Client: The target is human COQ4, a mitochondrial protein involved in making ubiquinone. The site is a patch of helices and neighbouring loops, and the binder is a nanobody, numbered sequentially along its chain.

Target sequence: SDGAGPLYSHHLPTSPLQKGLLAAGSAAMALYNPYRHDMVAVLGETTGHRTLKVLRDQMRRDPEGAQILQERPRISTSTLDLGKLQSLPEGSLGREYLRFLDVNRVSPDTRAPTRFVDDEELAYVIQRYREVHDMLHTLLGMPTNILGEIVVKWFEAVQTGLPMCILGAFFGPIRLGAQSLQVLVSELIPWAVQNGRRAPCVLNLYYERRWEQSLRALREELGITAPPMHVQGLA

Starting nanobody: EVQLVESGGGLVQAGGSLRLSCAASGFTFSKYDMDWYRQAPGKQRVVVASIYVGGSTKYSNSVKGRFTISRDNAKNTVYLQMNSLKPEDTAVYYCAAAKNTYYHGWGQDYWGQGTQVTVSS

Predicted starting complex, target first:
Amino acid sequence: SDGAGPLYSHHLPTSPLQKGLLAAGSAAMALYNPYRHDMVAVLGETTGHRTLKVLRDQMRRDPEGAQILQERPRISTSTLDLGKLQSLPEGSLGREYLRFLDVNRVSPDTRAPTRFVDDEELAYVIQRYREVHDMLHTLLGMPTNILGEIVVKWFEAVQTGLPMCILGAFFGPIRLGAQSLQVLVSELIPWAVQNGRRAPCVLNLYYERRWEQSLRALREELGITAPPMHVQGLA
Amino acid sequence: EVQLVESGGGLVQAGGSLRLSCAASGFTFSKYDMDWYRQAPGKQRVVVASIYVGGSTKYSNSVKGRFTISRDNAKNTVYLQMNSLKPEDTAVYYCAAAKNTYYHGWGQDYWGQGTQVTVSS
Repeated sequence: SDGAGPLYSHHLPTSPLQKGLLAAGSAAMALYNPYRHDMVAVLGETTGHRTLKVLRDQMRRDPEGAQILQERPRISTSTLDLGKLQSLPEGSLGREYLRFLDVNRVSPDTRAPTRFVDDEELAYVIQRYREVHDMLHTLLGMPTNILGEIVVKWFEAVQTGLPMCILGAFFGPIRLGAQSLQVLVSELIPWAVQNGRRAPCVLNLYYERRWEQSLRALREELGITAPPMHVQGLA
Repeated sequence: EVQLVESGGGLVQAGGSLRLSCAASGFTFSKYDMDWYRQAPGKQRVVVASIYVGGSTKYSNSVKGRFTISRDNAKNTVYLQMNSLKPEDTAVYYCAAAKNTYYHGWGQDYWGQGTQVTVSS
């Protein structure tokens, strides 16, 4: 049963039982240590097939989304001209993306390759989502601390419906203190949900063609409003 | 100390033109989106035109096609060219600056004192 080659680079074909075990194990490991990005990736790849099809289909219907699916752009240190981004005006998308990476000490190259999605186009869709996740932090003004990640997960859950986002949104708060949990429930979740409903699908944005765009102008275009508070100092 | 100083206001007849200037000091002008607002008597202050970092512009529907916003980063100055003026354009016009960073940039950080524009019929 195992004579077929991979469908794309790094593909690991798995049975439904194997996918179930990987999903359960990766969910447990990600809840135990949310910085296990590899386990979050496994969870998303093994549980997302139906939702990825919905996302891909809506991308095909959007002119910008269709262009992304056709051209398959990537966001990594090998594809980004970091010198060009650094030279952009302060407040541009590209310059503020670099500021987000610097302030939060994140690299575009920390993403594992996609392995467990059994369709080449859907594998690109989840890979694209992962690569633009930090762009969503930039758009929403959210840091990478536990509270900021949960807020972004609520936005992503509304936008994408991916099971890993829904699970992260609901179970991530278990790790919060009482003050952060109160703020999350009373102010940040309503804000994240409202913005997720209002904004167009953020996977349809060709960010690599928008580096020079003012971040404020882009937020106005998407209908993204100010967070009710500055999350950086809360944990 | 941050200052935004508007100039160029005055009295003009309907159909006429005025050019407003806003000279900025005390901050790095090129890092800020710049806006013109106006406040008519008895009304709330509303945005008229915006020019973003990178040069793109946005106008309210009431002034689109008649007003042009521009900026000169070398002179730390933003301009509003107002053509085909109407009596309903009568207002105090304010210059505002907003820093556009990923963790800020939803509100205006600095405001000018305003310049009166009066359009007579």

Consultant: Every gain, loss or tie I describe is a computed estimate rather than a measurement, as is every structure.

Client: Round one makes two swaps in the binder, Asp35Gln in CDR1 and Gly54Arg in CDR2. What happens?

Consultant: The starting design has no reliable placement on COQ4, so neither old residue has assignable contacts. The pair is expected to hurt. The variant cannot be placed either, leaving the cause unclear, and the start remains the incumbent, our best so far.

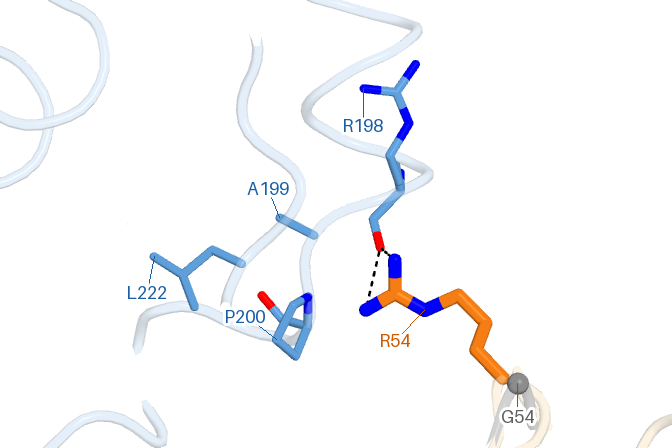
Gly54Arg near target Arg198, Pro200 and Leu222, with the old binder overlaid on the new pose, the old residue gray, the new orange and the target's blue. The close-ups each come from a single predicted structure, whose polar contacts are dashed; a bond that most other predictions lack is treated as absent in the text.

Client: What about Lys31Asn and Asp33Trp in CDR1, with Lys99Met in CDR3?

Consultant: Again, the old contacts are unknown. This combination is predicted to be damaging and is dropped. Its docking stays uncertain, and no single swap can be blamed.

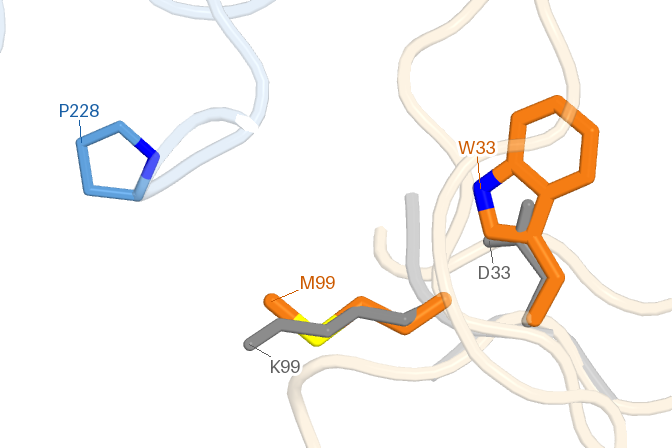
Asp33Trp and Lys99Met with target Pro228, the old binder overlaid on the new pose.

Client: And Val53Ile, in CDR2?

Consultant: The valine has no dependable partners. The swap is predicted to be tolerated, and the incumbent stays. Isoleucine rests against target Gly91, Ser92 and Ser214, but its extra carbon apparently buys little.

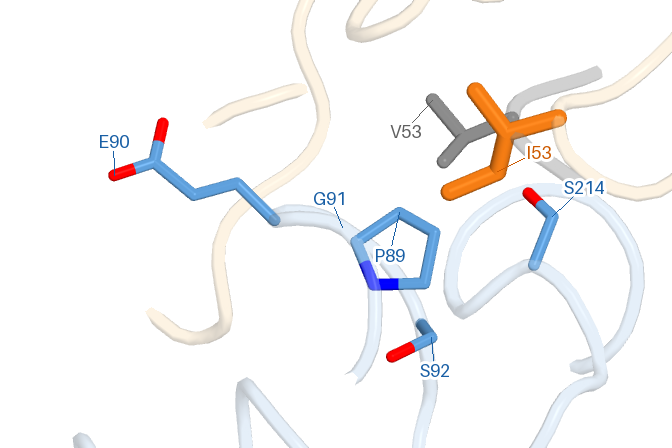
Val53Ile beside target Glu90, Gly91, Ser92 and Ser214.

Client: Round four combines Lys31Ser, Val53Thr and Lys99Arg, one in each CDR.

Consultant: None of the old residues can be located against the target. Together the swaps are expected to help greatly, and all three enter the incumbent. They converge on Glu90 in a target loop: Ser31 touches it, Thr53 hydrogen-bonds to its backbone, and binder Arg99 forms a salt bridge with it, despite lying near the target's own Arg99. Polar partners for this acidic residue plausibly settle the binder, though the credit cannot be divided.

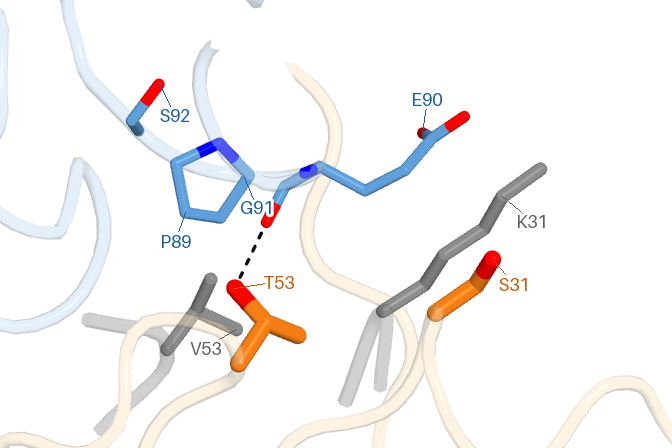
Val53Thr and Lys31Ser by target Pro89, Glu90, Gly91 and Ser92.

Client: How do Lys58Gln in CDR2 and Arg99Lys fare?

Consultant: Binder Lys58 pairs with target Glu220, and binder Arg99 with target Glu90. The swaps are predicted to be severely damaging, so the incumbent stands. No trustworthy placement remains. Glutamine removes one charge, and lysine may not reproduce arginine's broad hydrogen-bonding tip; either could matter.

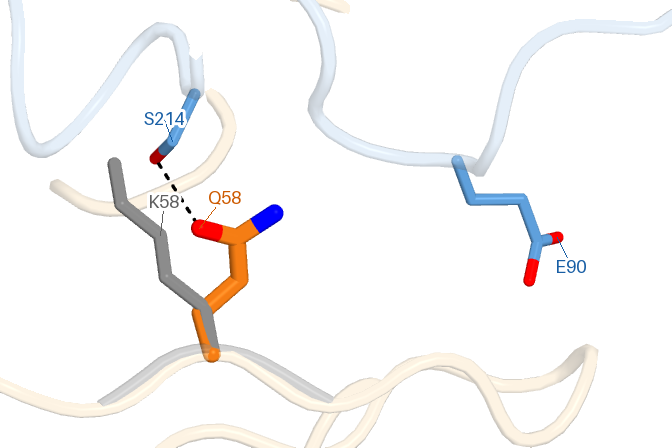
Lys58Gln with target Glu90 and Ser214, the old binder overlaid on the new pose.

Client: What of Ser31Arg together with Trp106Asp in CDR3?

Consultant: Ser31 touches target Glu90, while Trp106 lies across target Leu140, Arg219, Thr225, Ala226 and Pro227. This round is expected to hurt and is not kept. Arg31 still touches Glu90, but Asp106 reaches only Ala226, hydrogen-bonding to its backbone, and binder Arg99 loses its salt bridge. A small acid probably covers this largely nonpolar patch poorly, although the swaps are not separated here.

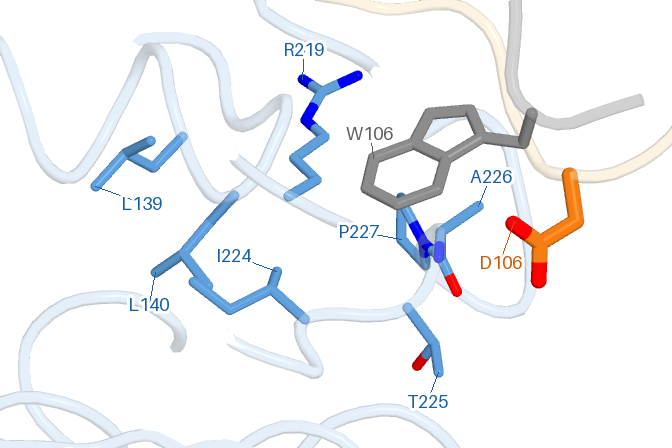
Trp106Asp among target Leu140, Arg219, Thr225, Ala226 and Pro227.

Client: Round seven brings Asp33Ser, Thr53Val and Arg99Lys.

Consultant: Asp33 forms a salt bridge with target Arg216, and the other two engage target Glu90. The trio is expected to hurt badly and is discarded. The binder no longer docks convincingly, perhaps because two polar anchors are disturbed at once. Arg99Lys also appears in round five, which makes it a suspect without isolating it.

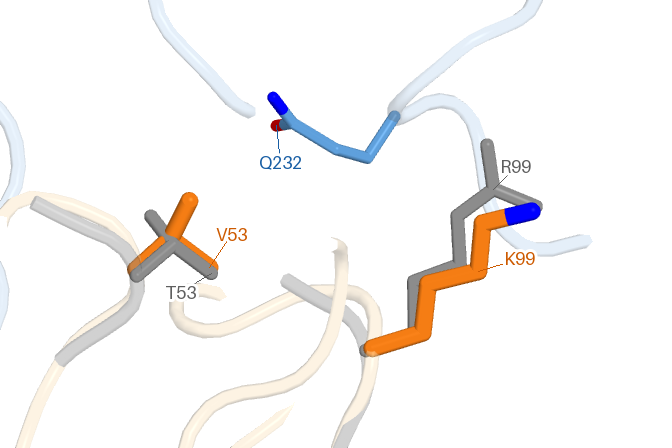
Arg99Lys and Thr53Val with target Gln232, the old binder overlaid on the new pose.

Client: And His104Ser with Gln108Glu, both in CDR3?

Consultant: His104 only grazes target Arg219, as Gln108 does target Arg216. The pair is predicted to be advantageous and joins the incumbent. The backbone of Ser104 hydrogen-bonds to Arg219, Glu108 makes a salt bridge with Arg216, and binder Trp106 gains a hydrogen bond to the backbone of target Ile224. The acid complements arginine, and the smaller serine may let the loop approach more closely.

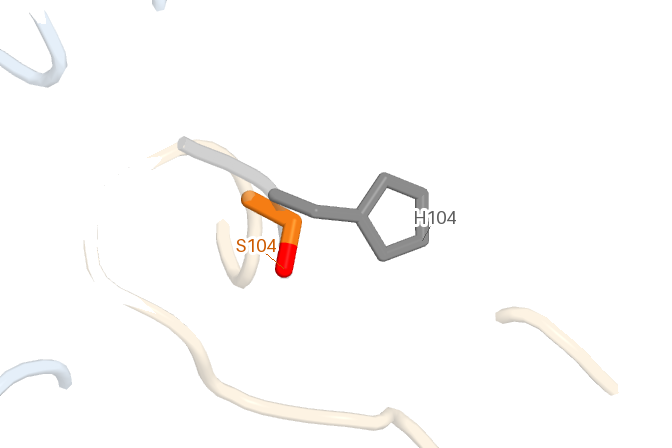
His104Ser, with no target residue near enough to be drawn.

Client: What does Ser31Arg do alone?

Consultant: Ser31 now just brushes target Glu90. The swap is predicted to be tolerated, with no real gain, so serine stays. Arg31 forms a salt bridge with Glu90, but losses elsewhere may cancel it, including binder Glu108's bridge to target Arg216 and binder Tyr52's hydrogen bond to target Glu220. This points toward Trp106Asp as the trouble in round six, though the background differs.

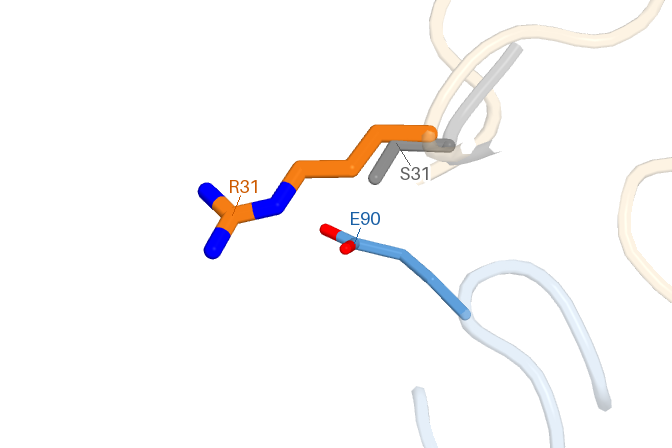
Ser31Arg beside target Glu90.

Client: Round ten is Asn100Ser, in CDR3.

Consultant: Asn100 hydrogen-bonds to target Ser214 and the backbone of target Gly91, and leans on target Arg216. Serine is expected to hurt, so the incumbent holds. It sits against target Leu215 and Arg216 without either hydrogen bond, and binder Asp33 loses its salt bridge. The likely cost is giving up polar contacts with too little in return.

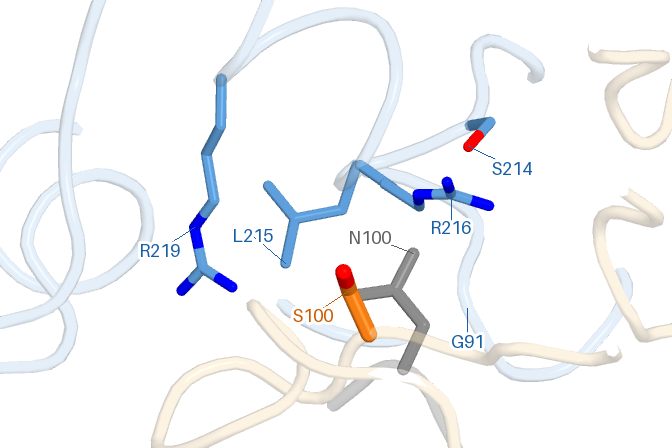
Asn100Ser among target Gly91, Ser214, Leu215, Arg216 and Arg219.

Client: How about Thr53Trp?

Consultant: Thr53 hydrogen-bonds to the backbone of target Glu90. Tryptophan is predicted to be highly damaging, and threonine stays. The variant has no credible docking, possibly because the large ring cannot fit beside that target loop.

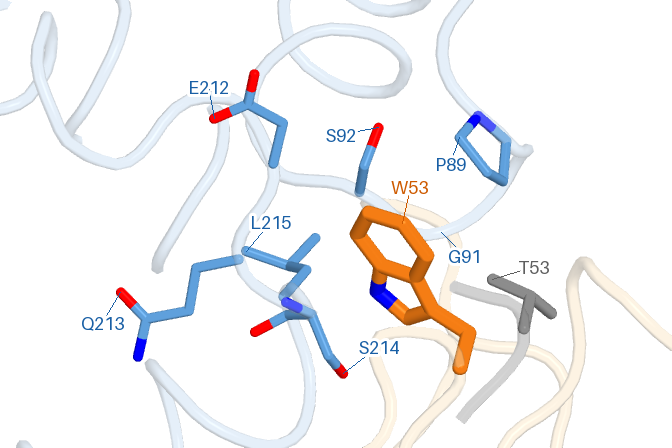
Thr53Trp near target Pro89, Gly91, Ser92 and Ser214.

Client: And Asp35Gln by itself?

Consultant: Asp35 forms a salt bridge with target Arg216. Replacing it is expected to hurt a great deal, so it is retained. With neutral glutamine the binder's position becomes uncertain, suggesting that this charge pair is an important anchor.

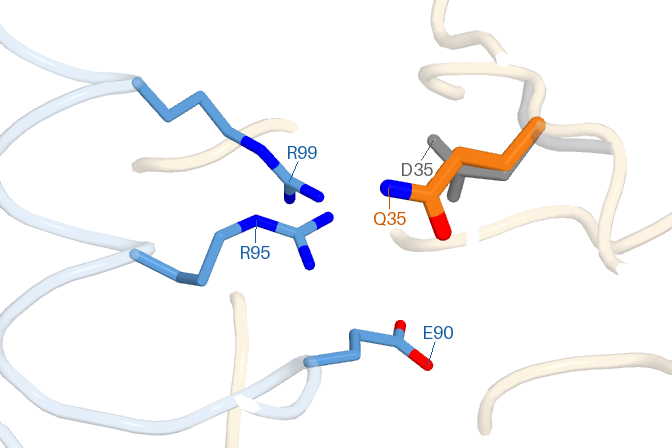
Asp35Gln with target Glu90, Arg95 and Arg99, the old binder overlaid on the new pose.

Client: What happens with Thr53Arg?

Consultant: The threonine's partner is still the backbone of target Glu90. The swap is predicted to be very damaging, leaving the incumbent unchanged. No reliable contacts emerge, despite the prospect of pairing with a glutamate. Taken with tryptophan, and the earlier tie between valine and isoleucine, this suggests limited room.

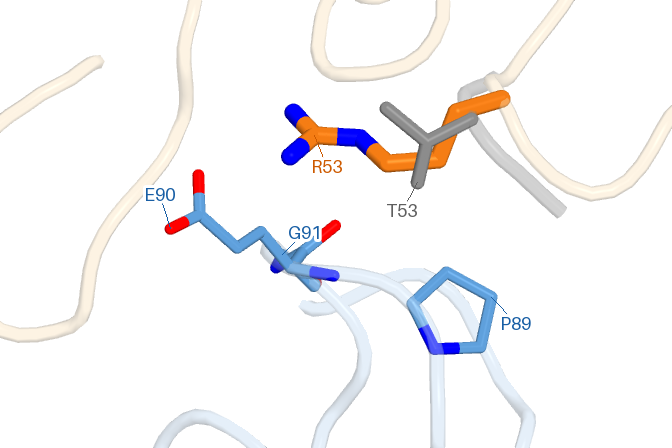
Thr53Arg near target Pro89, Glu90 and Gly91.

Client: Round fourteen is Asn100Asp.

Consultant: Asn100 has its hydrogen bonds to target Gly91 and Ser214. Aspartate is expected to help substantially and enters the incumbent. Like serine, it rests against target Leu215 and Arg216, but it adds a salt bridge with target Arg219, while binder Asp33 keeps its own bridge and hydrogen-bonds to Ser214. Charge probably makes the difference. Binder Thr53 loses its hydrogen bond, so that bond appears dispensable.

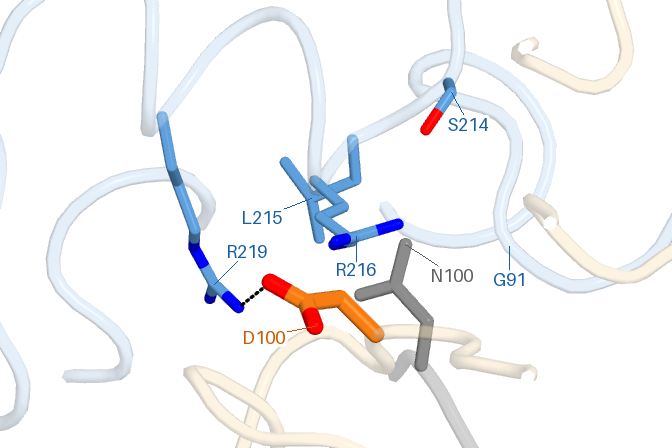
Asn100Asp among target Gly91, Ser214, Leu215, Arg216 and Arg219.

Client: Which design comes out best overall?

Consultant: This incumbent, predicted to be far better than the start. It carries Lys31Ser, Val53Thr, Lys99Arg, Asn100Asp, His104Ser and Gln108Glu.

Its sequence: EVQLVESGGGLVQAGGSLRLSCAASGFTFSSYDMDWYRQAPGKQRVVVASIYTGGSTKYSNSVKGRFTISRDNAKNTVYLQMNSLKPEDTAVYYCAAARDTYYSGWGEDYWGQGTQVTVSS

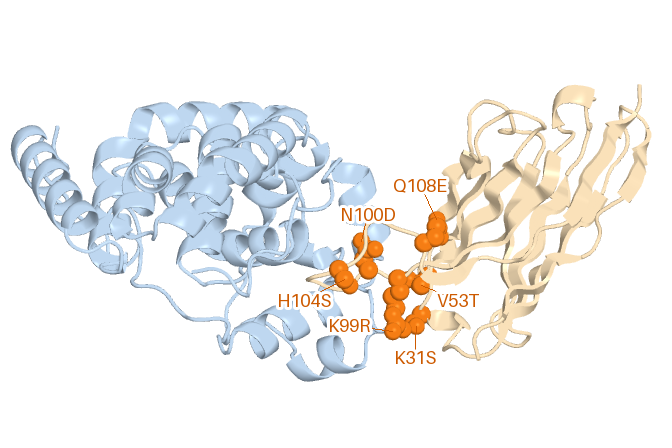
The whole final complex, with the target pale blue, the binder pale orange and side chains that differ from the start as orange spheres.

Client: So what does this target want from a binder?

Consultant: The predictions favor acids facing two arginines on a target helix: binder Asp33, Asp35 and Glu108 around Arg216, and binder Asp100 against Arg219. Single swaps support positions 35 and 100 most directly. Target Glu90 takes the opposite charge, supplied by binder Arg99.

Aromatic residues provide the broad modelled contacts. Binder Trp106 covers target Ile224 through Pro227. Binder Tyr102 nestles among target Phe100, Val103, His137 and Met142, and binder Tyr52 hydrogen-bonds to target Glu220, though neither tyrosine is varied here.

On the binder, the predictions also favor a compact residue such as threonine at 53 and accommodate serine at 104, while 31 accepts serine or arginine. They argue against bulk at 53 and neutral replacements at 35 or 100, and, less certainly, against lysine at 99 or a small acid at 106.